# Nanobody variants against a Weissella HTH domain-containing protein

A binder at this site on the Weissella HTH domain-containing protein had to cover a mostly helical surface where charged, polar and hydrophobic side chains lie close together. Covering the hydrophobic groups is favorable, but doing so strips water from polar neighbors, which then need new partners.

Target sequence: MTTESEIERRNFENKLTDLVAYLPEGRNNPVKAHELAEHIGVDKRTLSAYVSYLIKHKGVPVGSSRRAPSGYYIMTDETDRLATLAPLEAQATEELKRVNSLRHINLDTWRYEFELNRKELNKQ

Starting nanobody: DVQLVESGGGLVQAGGSLRLSCAASGFTFSDYSMYWGRQAPGKGREWVSDIRADTGKTYYASSVKGRFTISRDNAKNTLYLQMNNLKPEDTALYYCVKGGSGSGRWSLLVWGQGTQVTVSS

Predicted complex (target, then binder):
């Protein structure tokens, strides 16, 4: 039964495997995001969602690098894992610091405290 | 059970040709993208070519473009790779690969056993 939803699911599954089959192994020869998106026939936002889906729901070890050579690859060893995780963990840590700061800002007194700090700096 | 059986490999002189075949069974062949991958000694697996399930569009690695042609015969459940103007660097174990799991399991690709291609200079 059902032609359209079955076709859409199958097309989605084929695009996921087109992506995985194309990716090289190891961090030294990644595929740039634009090239991978073009190969799959999707935009970069959809590509990012597919990569996230593969990692979270299919257990595919898609690695990434922001530094040259930048792009996506299949992780094969612990060095690849650390190279992928390190910038992601750093980014998450900075976001948690921002969340914690916002949690503790007093919405009623922050202007007074800001003005007090300005006066302190001006005395020096 | 999904089965992929490659054949057609062998020893060939540089400049020569080979045609690889992959007999597929255990799934609706025409529903899935199919791929050729290869692994040279001491190297990781490399994507070579794919053919899309619904459109039949083909794509090639730059190292083989113009020399290799992927095709499929959906009536015979067979995937092909025509390899022309072979070079020593094409020496590898060549794998037929099925895309798109119908089961929804986290393992997405099914690989065949491979067929050896050896190109002598």
């Amino acid at each position: 039964m059902t032609t359209e939803s079955e076709i859409e699911r199958r097309n989605f599954e084929n695009k996921l495997t087109d992506l995985v089959a194309y990716l090289p192994e190891g961090r030294n020869n990644p595929v740039k995001a634009h090239e991978l998106a073009e190969h799959i026939g999707v935009d970069k936002r959809t590509l990012s969602a597919y990569v996230s889906y593969l990692i979270k729901h299919k257990g595919v070890p898609v690695g990434s690098s922001r530094r040259a050579p930048s792009g996506y690859y299949i992780m094969t060893d612990e060095t690849d894992r650390l190279a992928t995780l390190a910038p992601l963990e750093a980014q998450a840590t900075e976001e948690l610091k921002r969340v914690n700061s916002l949690r503790h800002i007093n919405l009623d007194t922050w202007r007074y405290e800001f003005e007090l700090n300005r006066k302190e700096l001006n005395k020096q | 059970d999904v089965q992929l059986v490659e054949s057609g490999g062998g020893l060939v002189q540089a400049g020569g040709s080979l045609r690889l075949s992959c007999a597929a069974s255990g799934f609706t062949f025409s529903d899935y993208s199919m791929y050729w991958g290869r692994q040279a000694p001491g190297k990781g697996r490399e994507w070579v070519s794919d053919i899309r399930a619904d459109t039949g569009k083909t794509y090639y690695a730059s190292s083989v473009k113009g020399r290799f042609t992927i095709s499929r015969d959906n009536a015979k459940n067979t995937l092909y790779l025509q390899m022309n103007n072979l070079k020593p660097e094409d020496t590898a174990l060549y794998y037929c690969v099925k895309g798109g799991s119908g089961s929804g399991r986290w393992s997405l690709l099914v690989w065949g056993q491979g067929t050896q291609v050896t190109v002598s200079s």

All structures and effects on binding were computed, and none was measured. Residues are numbered sequentially along each chain, not by an antibody scheme. Each candidate was built from and compared with the current lead, initially the starting nanobody.

Candidate 1. Arg52Thr replaced a CDR2 arginine that lay against target Asp18, formed a salt bridge with it and hydrogen-bonded to the backbone of target His39. The result was a large predicted loss in binding. The variant could not be placed reliably on the target, probably because threonine has neither the charge nor the reach to link those residues.

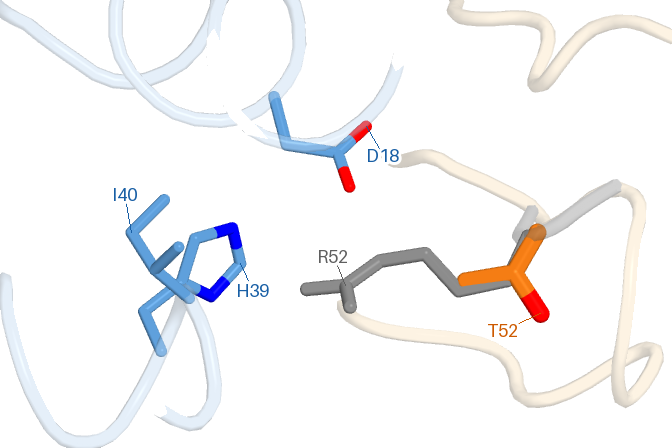
Arg52Thr is shown near target Asp18, His39 and Ile40, with the old side chain gray, the new one orange and target residues blue. These views use one predicted model apiece and draw its polar contacts as dashes; the text goes by what most predictions agree on, which may be fewer bonds.

Candidate 2. Tyr35Leu/Tyr59Arg changed two tyrosines. In CDR1, Tyr35 hydrogen-bonded to target Thr17 and Asp18 and touched Ala21; in CDR2, Tyr59 rested on target His39. The pair was predicted to weaken binding severely, and no dependable complex emerged. Leucine cannot make the tyrosine's hydrogen bonds, although either change could have been responsible.

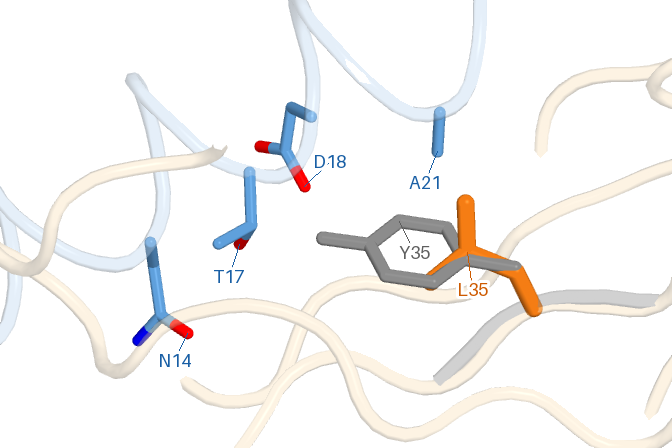
Tyr35Leu is shown with target Asn14, Thr17, Asp18 and Ala21.

Candidate 3. Ser33Asn altered a CDR1 serine that hydrogen-bonded to target Asp18 and, through its backbone, to target Asn14. It gave a predicted gain and became the current lead. Asn33 kept both bonds and also packed against Asn14, suggesting that a slightly larger polar group filled the space better.

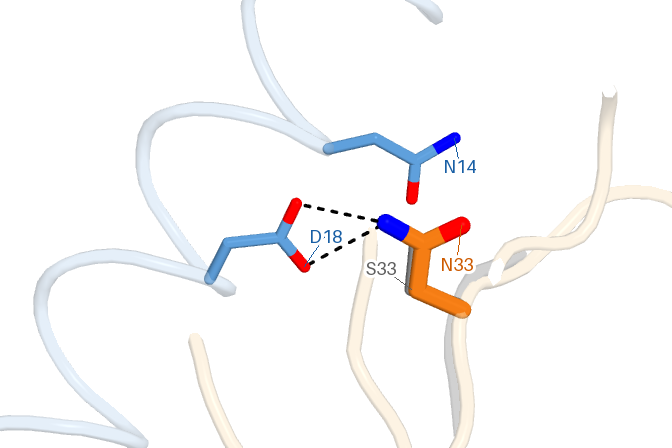
Ser33Asn is shown beside target Asn14 and Asp18.

Candidate 4. Tyr35Ile/Leu109Ile replaced the tyrosine bonded to target Thr17 and Asp18, along with a CDR3 leucine that covered target Thr17, Val20 and Ala21. A large predicted loss followed, with the binding geometry left uncertain. Losing the tyrosine's ring and hydroxyl may have mattered, as may isoleucine's branching close to the backbone at either position.

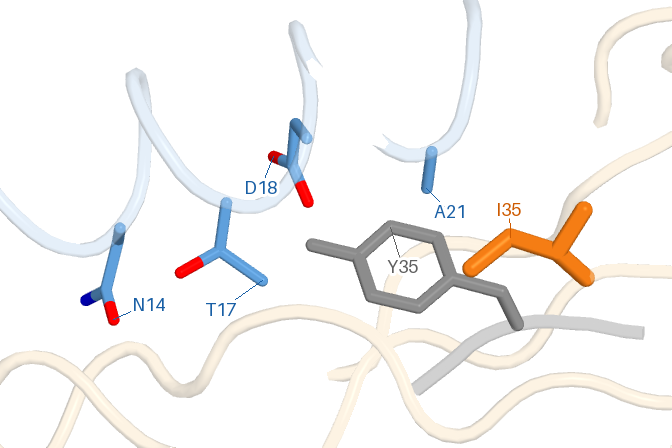
Tyr35Ile is shown with target Asn14, Thr17, Asp18 and Ala21.

Candidate 5. Gly99Ala added a methyl group to a CDR3 residue that only grazed target Thr17. Predicted binding fell sharply, and the nanobody had no reliable placement. So slight a contact did not explain the loss; the loop may need glycine's small size or its unusual backbone angles.

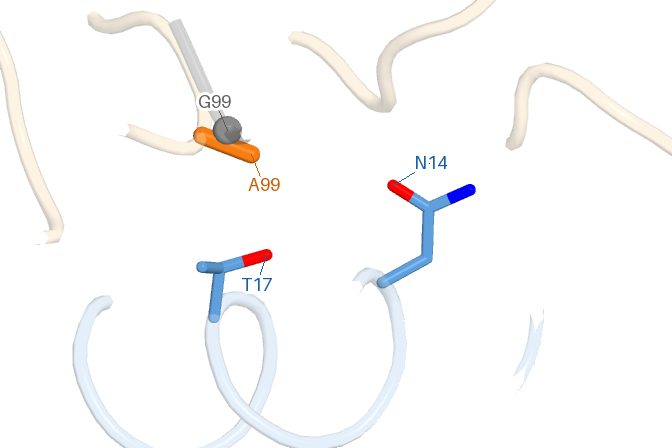
Gly99Ala is shown near target Asn14 and Thr17.

Candidate 6. Asp31Gly/Arg52Leu removed two charges. Asp31 in CDR1 formed a salt bridge with target Arg10 and a backbone hydrogen bond to Asn14, while binder Arg52 engaged target Asp18 and His39. The predicted loss was large, and no trustworthy arrangement was found. Giving up two salt bridges was a plausible cause, but their shares could not be separated.

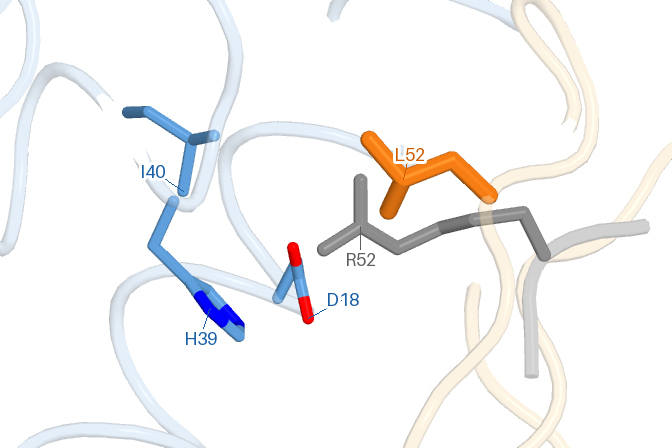
Arg52Leu is shown with target Asp18, His39 and Ile40.

Candidate 7. Gly99Thr/Gly104Gln changed two CDR3 glycines, the first brushing target Thr17 and the second lacking any consistent target contact. Binding was predicted to weaken greatly, and new contacts could not be assigned. This fitted the idea from Gly99Ala that position 99 tolerates side chains poorly, though Gln104 may have contributed.

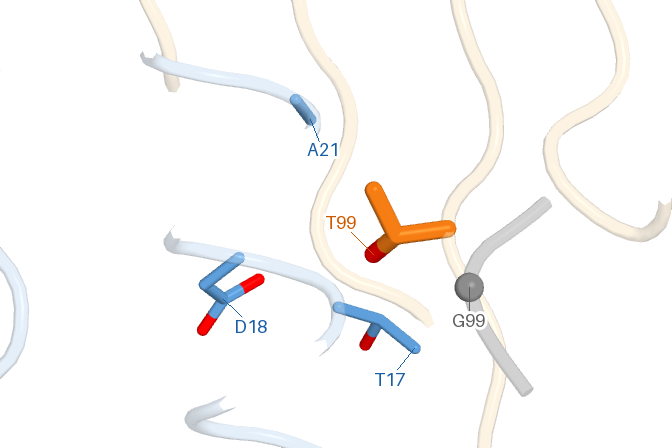
Gly99Thr is shown near target Thr17, Asp18 and Ala21.

Candidate 8. Asn33Gln/Gly100Val lengthened the residue bonded to target Asn14 and Asp18 and replaced a CDR3 glycine that lightly touched target Glu13, Asn14 and Thr17. Together they brought a large predicted loss, without a well-defined complex. Glutamine may have overshot its partners, or valine may have crowded the target helix.

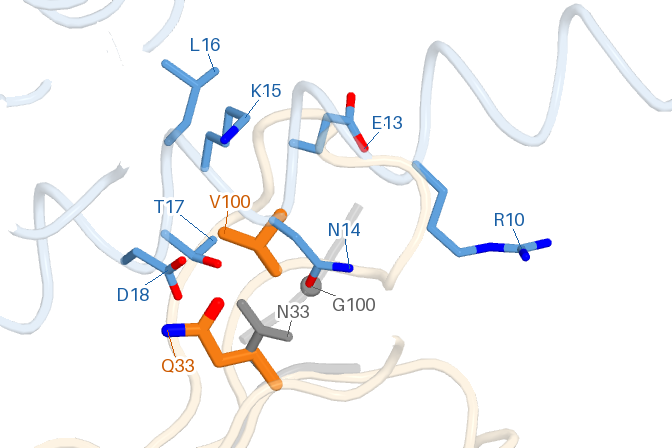
Asn33Gln/Gly100Val is shown with target residues including Glu13, Asn14, Thr17 and Asp18.

Candidate 9. Asn33Arg put a positive charge in place of the asparagine contacting target Asn14 and Asp18. It was predicted to weaken binding drastically. No reliable binding mode remained, suggesting that arginine was too long for this position despite the negative charge on nearby Asp18.

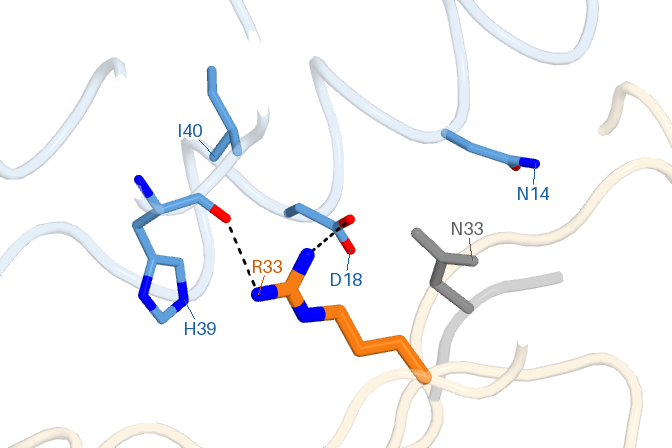
Asn33Arg is shown with target Asn14, Asp18, His39 and Ile40.

Candidate 10. Gly104Ser/Ser107Phe changed two CDR3 residues, neither in regular contact with the target. The pair produced a predicted gain, and both joined Asn33 in the current lead. Neither new residue held a steady contact in this model, but binder Ser101 now touched target Glu13, and binder Arg105 lay against target Lys58. An altered loop shape was a possible reason, with neither change separately credited.

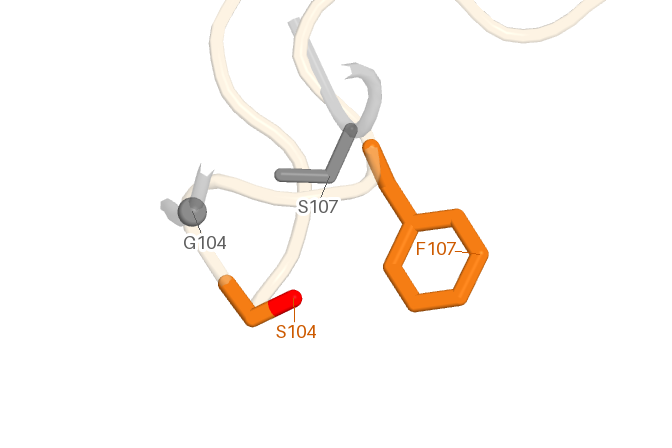
Gly104Ser/Ser107Phe is shown with no target residue near enough to be drawn.

Candidate 11. Gly100Gln/Leu109Ala replaced a glycine whose backbone now hydrogen-bonded to target Asn14 and Thr17, and shortened the leucine over target Thr17, Val20 and Ala21. The outcome was a steep predicted loss, with no dependable placement. Added bulk at position 100 could have pushed the backbone away, while alanine would have covered less hydrophobic surface.

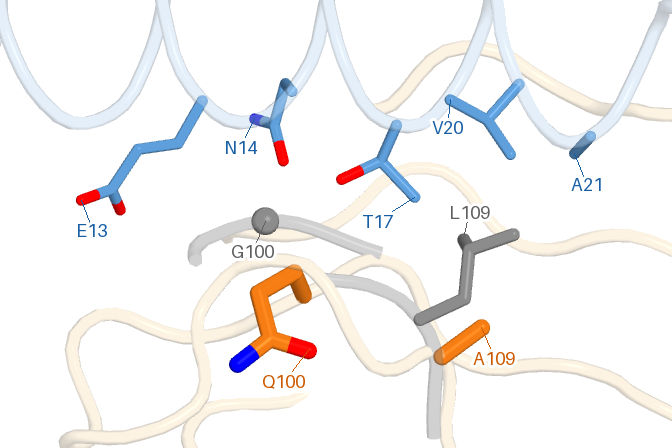
Gly100Gln/Leu109Ala is shown with target Glu13, Asn14, Thr17, Val20 and Ala21.

Candidate 12. Leu109Arg changed only the leucine seated on target Thr17, Val20 and Ala21. Predicted binding was far weaker, and the complex was poorly defined. This largely nonpolar patch probably offered nothing to offset the cost of burying a charge.

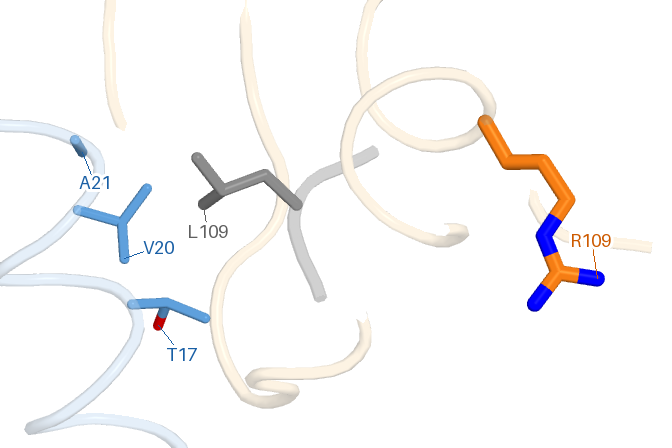
Leu109Arg is shown beside target Thr17, Val20 and Ala21.

Candidate 13. Tyr35His/Arg105Trp replaced the tyrosine contacting target Thr17, Asp18 and Ala21, and a CDR3 arginine that touched target Lys58 and hydrogen-bonded to the backbone of His57. A clear predicted loss resulted. His35 kept a hydrogen bond to Asp18 and packing against Asp18 and Ala21, but lost Thr17 and the bond to Asp18's backbone. Trp105 found no steady partner, and packing against Asp18 passed from binder Arg52 to Asn33. The contacts lost at either changed position could explain the decline.

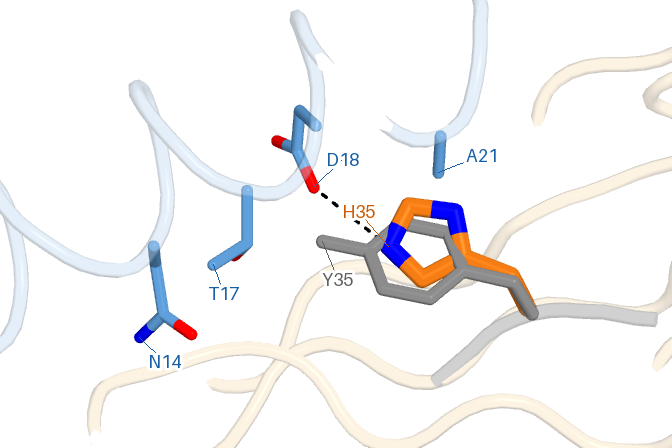
Tyr35His is shown with target Asn14, Thr17, Asp18 and Ala21.

Candidate 14. Arg52His/Leu108Glu altered the arginine linking target Asp18 and His39, and a CDR3 leucine resting on target Lys58 and Val60. The combination was predicted to weaken binding severely and yielded no credible arrangement. Histidine, shorter and mostly neutral, probably could not maintain the salt bridge, and glutamate may have been ill-suited to Val60.

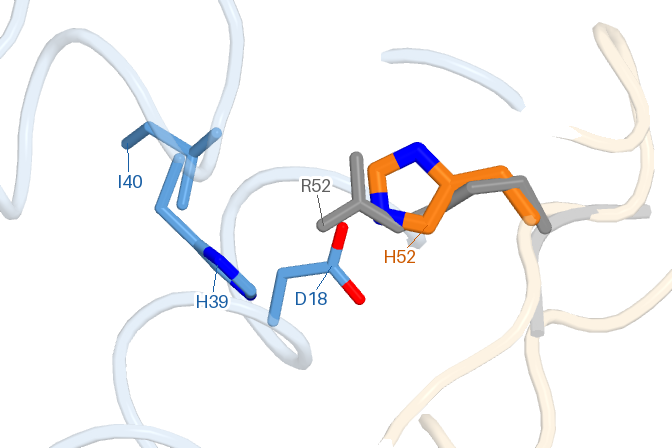
Arg52His is shown near target Asp18, His39 and Ile40.

Candidate 15. Tyr32Trp enlarged a CDR1 aromatic residue that lay against target Arg10. It was predicted to strengthen binding and was kept. Trp32 retained that contact and also reached target Glu13 and Asn14, while binder Ser101 lost its contact with Glu13. The broader ring's coverage of the helix probably outweighed that loss.

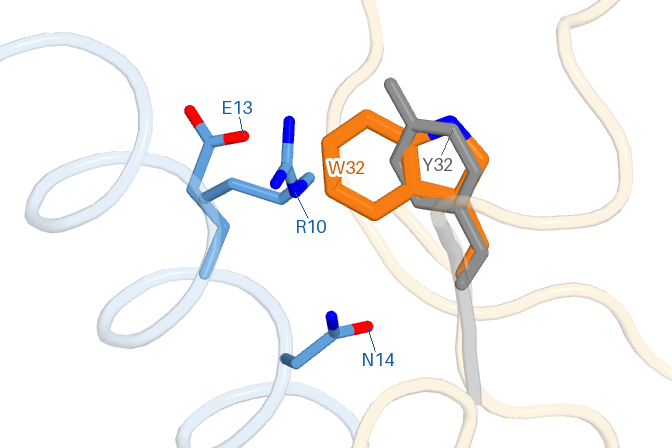
Tyr32Trp is shown with target Arg10, Glu13 and Asn14.

The best design overall was candidate 15, carrying Tyr32Trp/Ser33Asn/Gly104Ser/Ser107Phe, with a large predicted gain over the start. In its confidently modelled interface, binder Phe107 packed against target Leu16, Thr17, Val20, Leu54 and Lys58, contacts that were not established when it was introduced.

Final sequence: DVQLVESGGGLVQAGGSLRLSCAASGFTFSDWNMYWGRQAPGKGREWVSDIRADTGKTYYASSVKGRFTISRDNAKNTLYLQMNNLKPEDTALYYCVKGGSGSSRWFLLVWGQGTQVTVSS

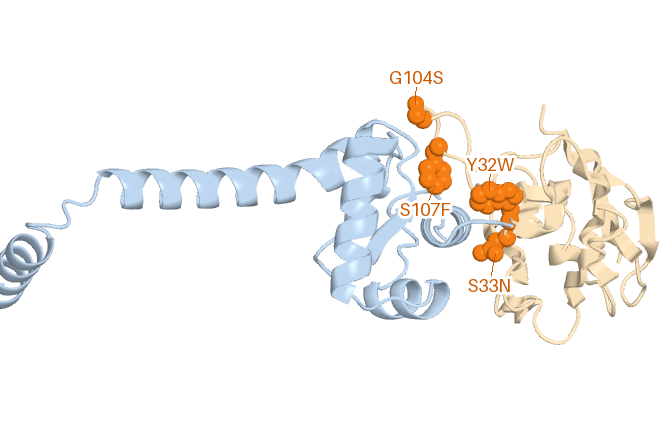
The final complex is shown with the target pale blue, the binder pale orange and side chains differing from the start as orange spheres.

The predictions favored a binder that surrounded target Asp18 with well-fitted polar partners: asparagine at 33, tyrosine at 35 and arginine at 52. They also favored a broad aromatic ring at binder position 32 along target Arg10, Glu13 and Asn14, and leucine at 109 over target Thr17, Val20 and Ala21. Binder Ser104 and Phe107 were favored as a pair. The binder's Asp31 salt bridge and its Trp47 and Tyr59 packing against target His39 persisted, though none was tested alone.

The changes to avoid, on these predictions, were a short neutral residue at binder position 52, arginine at 33 or 109, and even a methyl group at 99. Replacing Tyr35 or Gly100 also looked unfavorable, but that evidence came only from paired changes.